# A helical minibinder against a bacterial iron-molybdenum cofactor biosynthesis protein

The starting design was a helical minibinder of 92 residues that laid its third helix against a bacterial dinitrogenase iron-molybdenum cofactor biosynthesis protein. All structures and outcomes described here came from computational prediction, and none was measured in an experiment.

Target sequence: MIVAIATTGDSLNSACDPRFGRAENFLLIDSETDNIIDTIKNPNVSAGGGAGINTSQMLANRGVNVVIAGAVGPNSFGVLREANIAMYSSAGFSTVKEAYEAFKSGKLQQITNPGGAGRFH

Starting binder sequence: GLEEALRLLEELRRAAEELKREIRRAGLRGRYKDELERLARDFEREYDEFMREIERQGPPTQKMLDDAEAAYVILKIAYERIQRELERAKRQ

Backbone model:
């Protein structure tokens, strides 16, 4: 599986970014090998509107299967769910490495509900 | 603003019309026809809902635009999934 982790940097020791749509970067890890396959600089950091929607489409187009991030809004949740991307919270974990290890051991909270109402309930 | 809303309304309308033409032209039957027809109705519903919001409230807020754009993107992803399933079924 390809796991995307929202981060402020480009390494396992970088901090988790508490944002999703406007996260600075996403570190992509192959969960079968535990290797970093890419770091994506998020073009949506400064978007006027639709940042979460655009970021969701970007990750879907990249073949991401799992997202580890902070907050996920209702519209982002809807897009990610339709693309079959599982969502997990990095809350309580400081670094990419810590969040990734927690994901692998089943310790991350899965995000299964939007933070508010979207068009598709 | 309003210009963005009008472009999105046109995209919703065009998607529904093109999908209906595809169903008729290809002679689709069974489950894939039913799924694509439901999807065409979903595009139309989103068009109608967004149009009514604009008629009621005037120029759309950013939230209204984001909500309508998300709905469009979700329906596009559903369409792409159904097309991949149809292509796999044709190869078998």
């Amino acid at each position: 599986m390809i796991v995307a982790i929202a981060t402020t940097g480009d390494s396992l020791n970088s901090a988790c970014d508490p944002r999703f749509g406007r996260a600075e970067n996403f570190l992509l890890i192959d969960s079968e090998t535990d290797n970093i396959i890419d770091t994506i600089k998020n073009p949506n950091v400064s978007a006027g509107g639709g940042a979460g929607i655009n970021t969701s489409q970007m990750l879907a187009n990249r073949g991401v299967n799992v997202v580890i991030a902070g907050a996920v809004g209702p519209n982002s949740f809807g897009v990610l769910r339709e693309a079959n991307i599982a969502m997990y919270s990095s809350a309580g974990f400081s670094t990419v490495k810590e969040a990734y290890e927690a994901f692998k051991s089943g310790k991350l909270q899965q995000i299964t509900n939007p933070g508010g109402a979207g068009r598709f309930h | 603003g309003l210009e963005e809303a009008l472009r999105l309304l046109e995209e919703l309308r065009r998607a529904a019309e093109e999908l209906k033409r595809e169903i008729r032209r290809a002679g689709l039957r069974g489950r894939y026809k039913d799924e694509l027809e439901r999807l065409a109705r979903d595009f139309e519903r989103e068009y109608d809902e967004f149009m009514r919001e604009i008629e009621r409230q005037g120029p759309p807020t950013q939230k209204m635009l984001d909500d309508a754009e998300a709905a469009y993107v979700i329906l596009k992803i559903a369409y792409e999934r159904i097309q991949r399933e149809l292509e796999r079924a044709k190869r078998q």

Along that helix, the binder's E69, A70, V73, I74 and I77 covered a surface formed by the target's I53, Q57, N75, G78, V79, E82 and A83. At one end, binder Q62 rested on target G49, D66 hydrogen-bonded to the backbone of target G50, and D67 hydrogen-bonded to target N75. At the other, binder R81 formed a salt bridge with target E82.

The target's C-terminal tail also took part. Its R119 formed salt bridges with E46 and E53 of the binder's second helix and touched binder D67, while its F120 lay against binder A71 and I74.

## 1. D67F

The model predicted that D67F left binding about as it was. The aspartate in the binder's third helix had hydrogen-bonded to target N75 and touched R119. Phenylalanine could not make that bond, but lay against both R119 and F120 of the target, which may have made up for the loss. Elsewhere, binder E69 left target I53, and binder E46 came near the like-charged target E82. The starting design remained the best design so far.

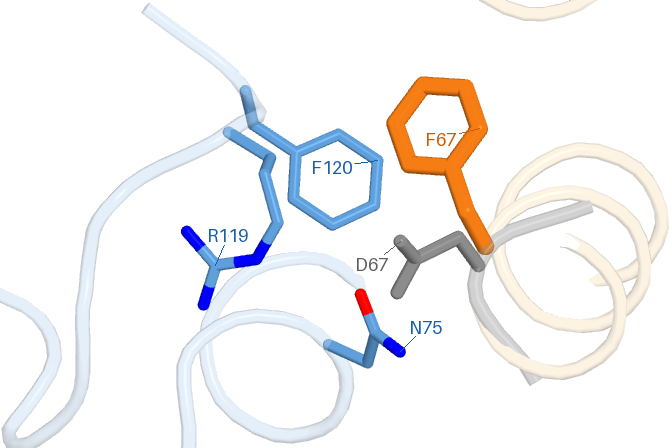
Binder edit D67F near target N75, R119 and F120, with the old side chain gray, the new one orange and the target's residues blue. Each close-up shows one of several predicted models, with close polar atoms joined by dashes; the text follows the consensus of the predictions, so the two can differ.

## 2. E69L

For E69L, the predicted change in binding was an increase. Both the glutamate and the leucine sat against target I53, so the partner stayed the same while the chemistry changed. Leucine probably suited that nonpolar side chain better because it could cover it without drawing a carboxylate away from water. The gain came even though binder E35 now approached target E82, another acid. E69L was carried forward.

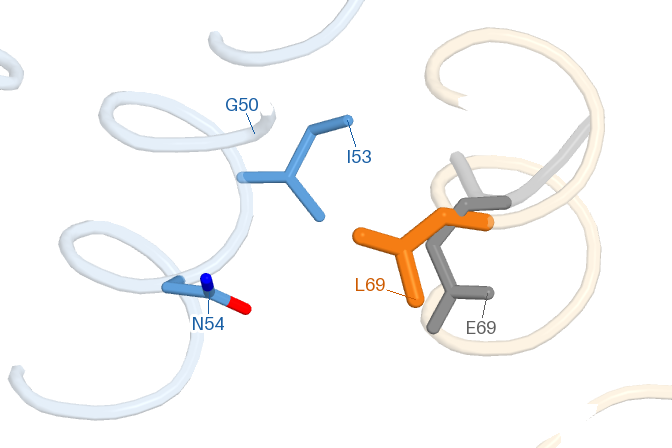
Binder edit E69L with target G50, I53 and N54.

## 3. E46R and F50R

With E46R and F50R in place, predicted binding rose. In the best design so far, neither of these second-helix positions had held a steady contact with the target. Now R46 formed a salt bridge with target E82, and R50 grazed target N75. Binder R81 added a hydrogen bond to the E82 backbone, and binder E35 no longer crowded that acid. Binder D66 lost its hydrogen bond to target G50, and binder A78 eased away from E82.

A more positive environment around E82 was a plausible source of the gain, although the two edits could not be credited separately. Both were kept.

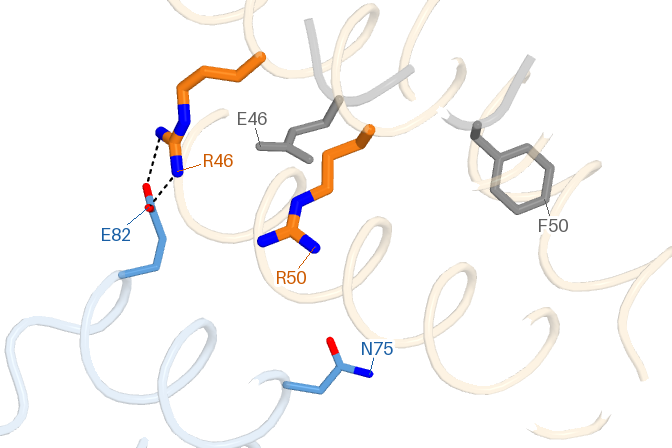
Binder edits E46R and F50R with target N75 and E82, the old binder laid onto the new pose.

## 4. A70R

The computed result for A70R suggested far poorer binding. The alanine had been tucked against target I53 and N75 in the middle of the third helix's contact face. With arginine there, the model could not place the binder reliably, so no new contacts could be read. A long, charged side chain probably did not fit where a methyl group had been enough. The edit was dropped.

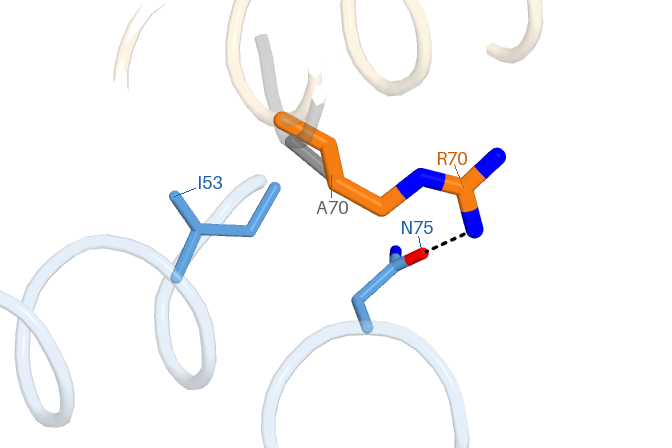
Binder edit A70R with target I53 and N75.

## 5. I74M and A78N

When I74M and A78N were introduced, the predicted verdict was a large impairment. Methionine touched the same target residues as isoleucine had, G78, V79 and E82, and asparagine only brushed E82, as alanine had. The one clear loss was the contact of binder V73 with target I53.

These contacts did little to explain so large a drop. The flexible methionine may have fitted less snugly, or asparagine, a poor helix former, may have unsettled the helix. Neither edit was kept.

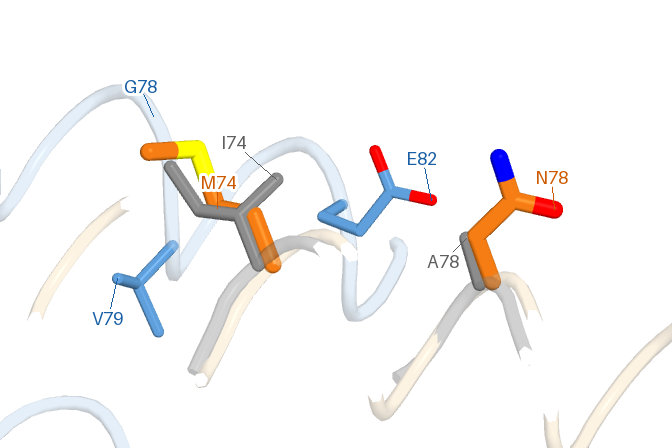
Binder edits I74M and A78N with target G78, V79 and E82.

## 6. I77T

Set against the best design so far, the I77T variant was a weaker predicted binder. Isoleucine had rested on target E82 and A83, whereas threonine reached only E82. Threonine retained the branching next to the backbone but was shorter and more polar, which suggested that this position needed enough nonpolar bulk to cover A83. I77 stayed.

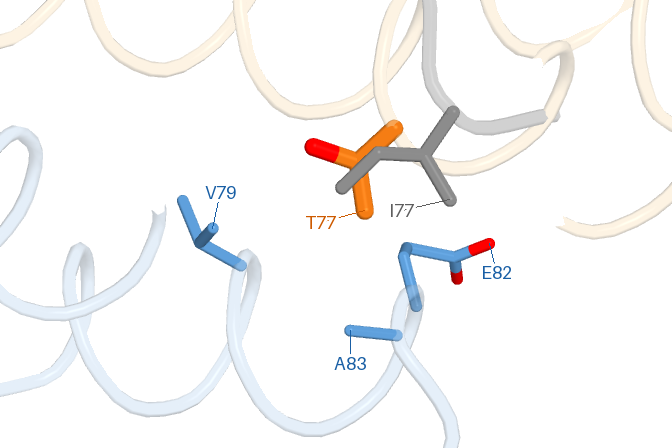
Binder edit I77T with target V79, E82 and A83.

## 7. D67E

According to the model, D67E weakened the interface. The charge was unchanged, but the hydrogen bond to target N75 gave way to a glancing contact. The extra methylene probably carried the carboxylate out of position for that bond. Unlike the phenylalanine tried in the starting design, glutamate found no new packing in exchange, and the aspartate was retained.

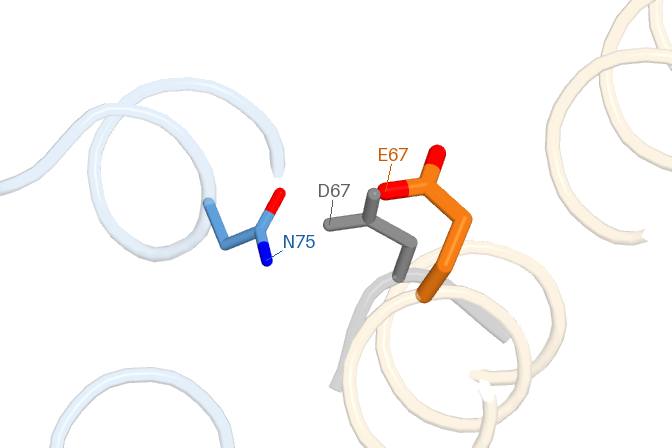
Binder edit D67E with target N75.

## 8. D66A and R81Q

For D66A together with R81Q, the predicted change was a steep decrease in binding, and no dependable model of the complex emerged. Binder D66 had been in only light contact with target G49, G50, I53 and N75. Binder R81 had held target E82 through both a salt bridge and a backbone hydrogen bond.

Glutamine could not form the salt bridge, which made R81Q the more obvious suspect. However, the variant altered both ends of the contact face at once, so the cause remained open. Both edits were discarded.

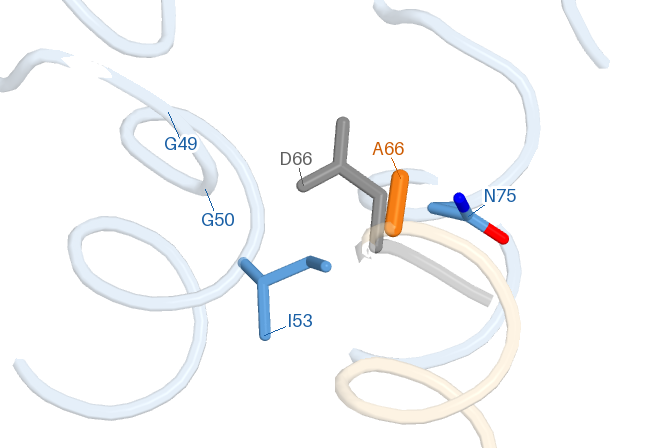
Binder edit D66A with target G49, G50, I53 and N75.

## 9. R81K

With R81K in place, predicted binding stayed about level. Lysine reproduced the arginine's salt bridge with target E82 and its hydrogen bond to that residue's backbone, and binder D66 regained its bond to target G50. The position appeared to accept a long, positively charged side chain of either kind. With no clear gain, the best design so far kept R81.

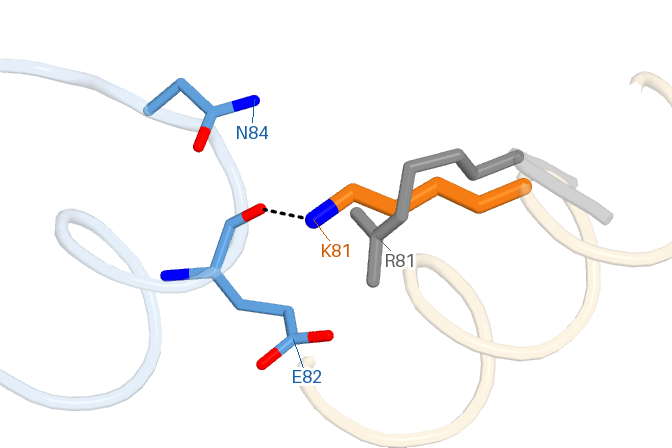
Binder edit R81K with target E82 and N84.

## 10. A70M

The prediction for A70M pointed to much poorer binding. Methionine kept the alanine's contacts with target I53 and N75 and extended to G78 and V79, but binder D67 lost its hydrogen bond to N75. Touching more of the target evidently did not mean fitting it better. The larger side chain may have propped the helix away from the surface, and since methionine is neutral, size alone seemed enough to cause trouble here. The edit was not kept.

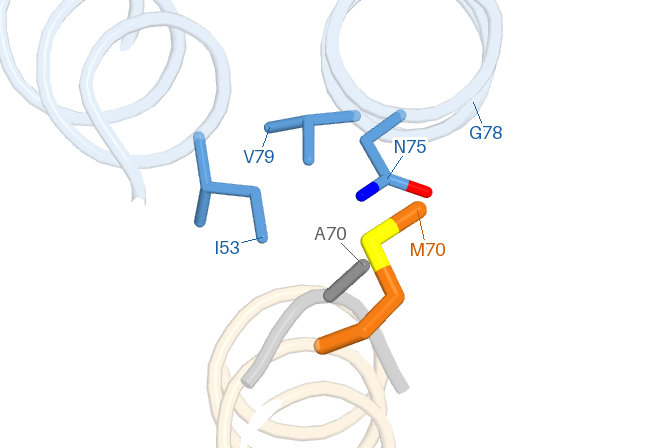
Binder edit A70M with target I53, N75, G78 and V79.

## 11. A70F

Once A70F was introduced, the computed verdict on binding was an impairment, though a milder one than with methionine. The ring likewise reached beyond target I53 and N75 to G78 and V79. Again binder D67 lost its bond to N75, and this time binder I74 also came off target G78.

The contacts did not show why phenylalanine cost less. Still, charged, flexible and aromatic replacements had all fared worse than alanine, consistent with a spot that left little room. A70 stayed.

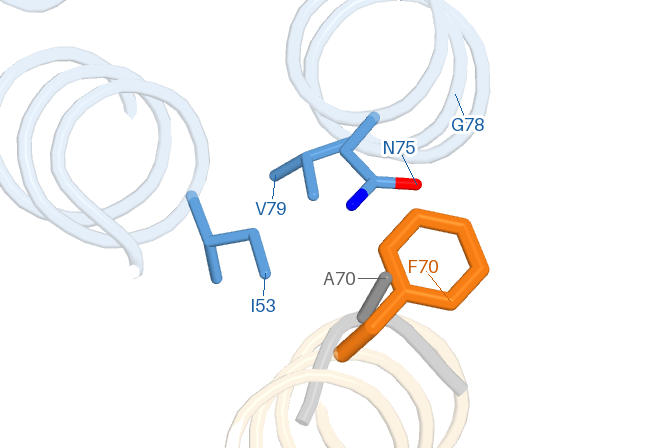
Binder edit A70F with target I53, N75, G78 and V79.

## 12. D67Q

The D67Q variant was predicted to bind more weakly than the best design so far. Glutamine could in principle hydrogen-bond to target N75, yet it only skimmed that residue. Glutamate, of the same length, had behaved the same way, so reach seemed to matter more than charge in losing the aspartate's bond. The edit was set aside.

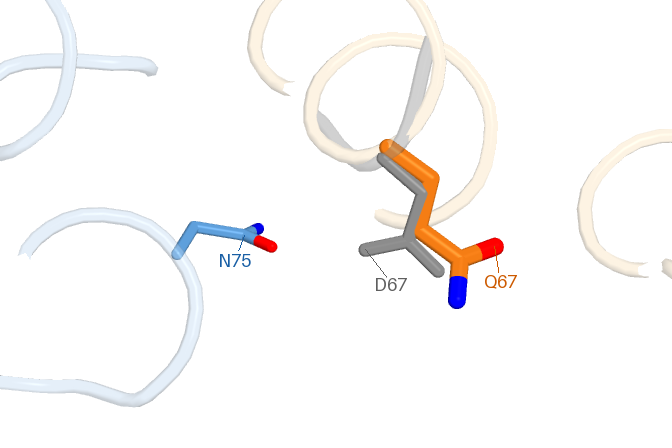
Binder edit D67Q with target N75.

## 13. I74K and I77Y

The model indicated that I74K with I77Y severely weakened the interface, and it gave no trustworthy placement of the binder. The two isoleucines had together covered target G78, V79, E82 and A83. Although lysine might have looked like a partner for E82, at position 74 it would probably have put a charge against the nonpolar surface around V79. The bulky tyrosine could also have contributed. Both isoleucines were retained.

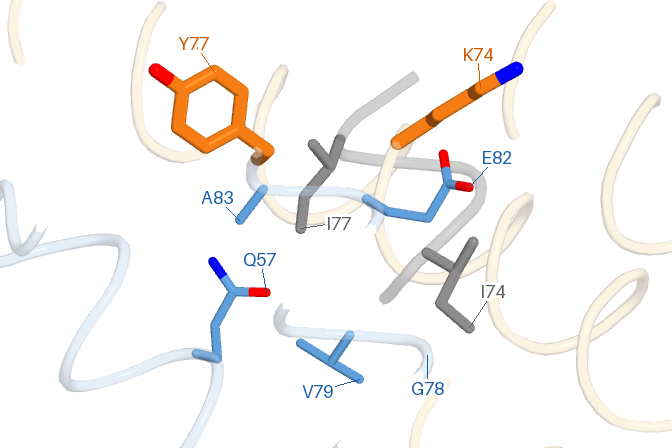
Binder edits I74K and I77Y with target Q57, G78, V79, E82 and A83.

## 14. I74L

For I74L, the computed change in binding was a large decrease. Leucine still touched target G78 and E82 but lost the isoleucine's contact with V79. The two side chains are isomers of similar hydrophobicity, so shape was the likely cause. The earlier variant containing methionine had kept the V79 contact and still fared badly, albeit with a second edit, so merely reaching V79 might not have been enough. I74 stayed.

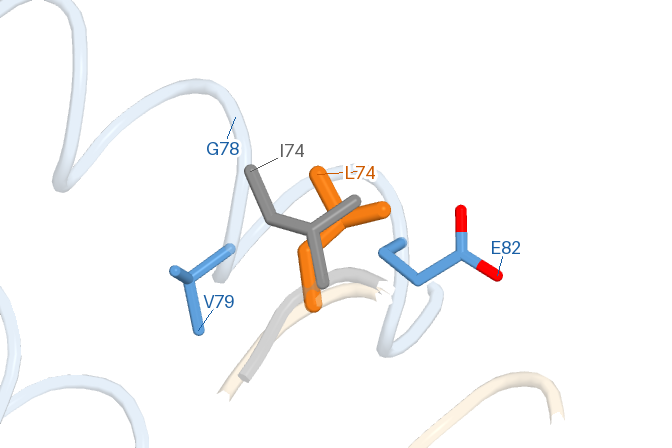
Binder edit I74L with target G78, V79 and E82.

## 15. I54L and I77F

With I54L and I77F in place, modelled binding held roughly steady. Position 54, in the binder's second helix, had no lasting contact with the target before or after. Phenylalanine at 77 kept the contacts with target E82 and A83 and added A60, while binder V73 lost touch with target I53. Position 77 thus seemed to have room for a larger nonpolar group, at least alongside I54L. Neither edit was carried forward.

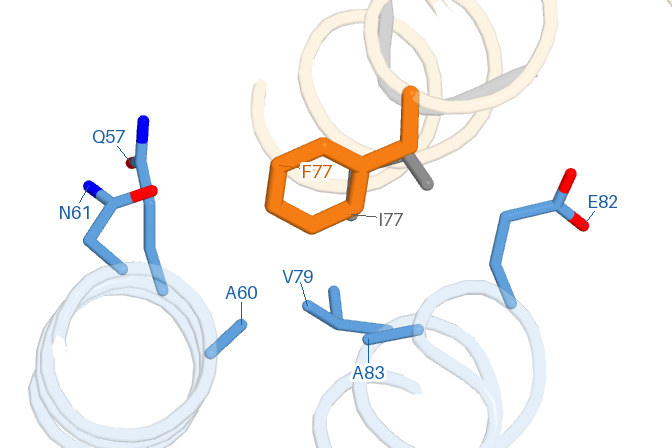
Binder edit I77F with target Q57, A60, N61, V79, E82 and A83.

## 16. D66N

The calculation for D66N suggested essentially unchanged binding. Like the aspartate, asparagine lay loosely beside target G49, G50, I53 and N75. Removing the charge while keeping the shape made little difference, so loss of this charge alone was unlikely to explain the collapse seen with D66A and R81Q. The best design so far kept D66.

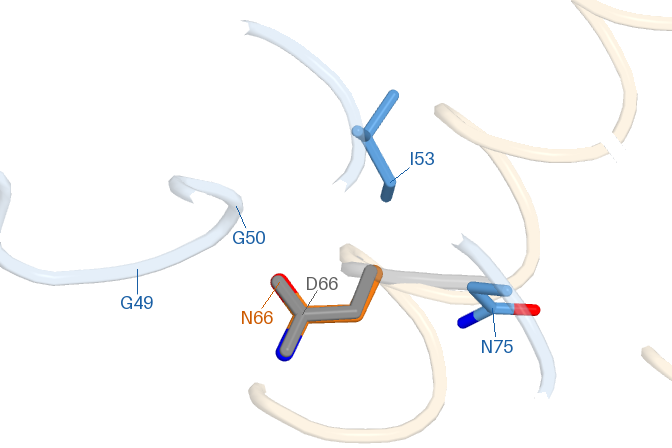
Binder edit D66N with target G49, G50, I53 and N75.

## 17. I77P

When I77P was introduced, the predicted verdict was a severe impairment. Isoleucine had sat on target E82 and A83, but with proline the model found no convincing bound arrangement. Proline lacks the amide hydrogen needed for helical hydrogen bonding, and it probably distorted the helix that carried most of the interface. The edit was dropped.

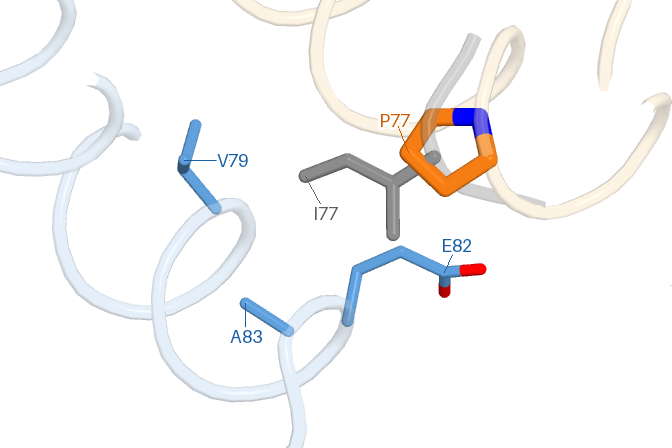
Binder edit I77P with target V79, E82 and A83.

## 18. R50F and V73A

Compared with the best design so far, the variant with R50F and V73A was a weaker binder in the model. Alanine at 73 still touched target Q57 and V79 but no longer reached I53. Restoring phenylalanine at 50 removed the light contact with target N75.

The arrangement around target E82 also came apart: binder R46 lost its salt bridge, R81 lost its backbone hydrogen bond, and E35 drew close again. Binder D66 did regain its bond to target G50. The pattern hinted that R50 helped R46 engage E82, but the thinner packing at 73 could also have caused the drop. Neither edit was kept.

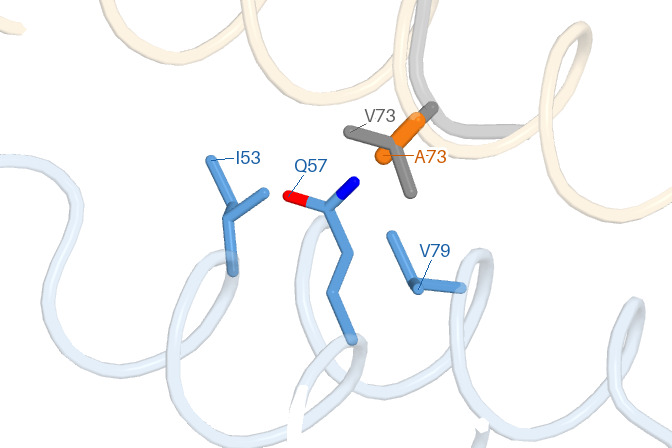
Binder edit V73A with target I53, Q57 and V79.

## 19. L65G

The model predicted that L65G strengthened the interface. Neither the leucine nor the glycine, near the start of the binder's third helix, made steady contact with the target. The neighboring D66, however, recovered its hydrogen bond to the backbone of target G50.

Glycine may have let this end of the helix settle differently against the target's loop. The same bond had returned in earlier variants without an overall gain, so the contacts did not fully explain the result. L65G was kept.

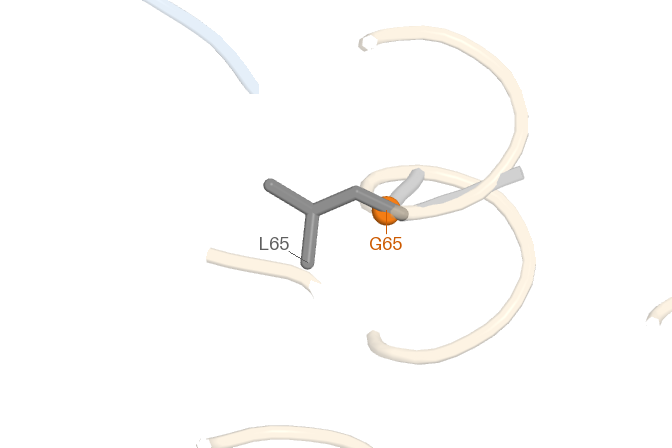
Binder edit L65G, with no target residue close enough to be drawn.

## The final design

The best design overall carried E46R, F50R, L65G and E69L. It was predicted to bind far better than the starting design, and its interface was modelled with confidence. The initial contacts with target R119 and F120 were no longer part of that interface.

Final binder sequence: GLEEALRLLEELRRAAEELKREIRRAGLRGRYKDELERLARDFERRYDERMREIERQGPPTQKMGDDALAAYVILKIAYERIQRELERAKRQ

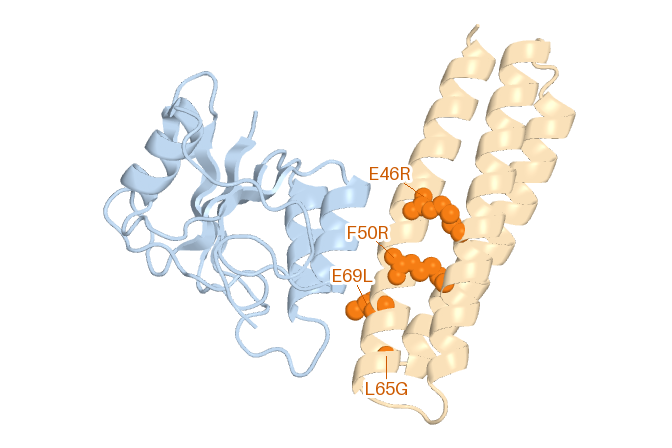
The whole final complex, with the target pale blue, the binder pale orange and the side chains that differ from the start shown as orange spheres.

## What this target wants from a binder

The predictions favored an unbroken helix with a closely fitted nonpolar face. On the binder, that meant leucine at 69 against target I53, a small alanine at 70 against I53 and N75, and valine at 73 across I53, Q57 and V79. Position 74, over target G78, V79 and E82, did best with isoleucine, and even leucine was a poor substitute. Position 77 favored enough nonpolar bulk to reach target A83, from isoleucine or possibly phenylalanine.

Around that face, the predictions favored positive charge near target E82, supplied by arginine or lysine at binder 81 and by arginine at 46, which was introduced together with R50. The short aspartate at 67 suited the hydrogen bond to target N75. Position 66, beside the target's G49 and G50, accepted aspartate or asparagine, and glycine at 65 helped, apparently indirectly.

The models argued against larger side chains at 70, substitutions at 74, longer polar side chains at 67, and threonine or proline at 77. Removing the charge at 81 or shrinking 73 also looked risky, although each was tried only alongside another edit.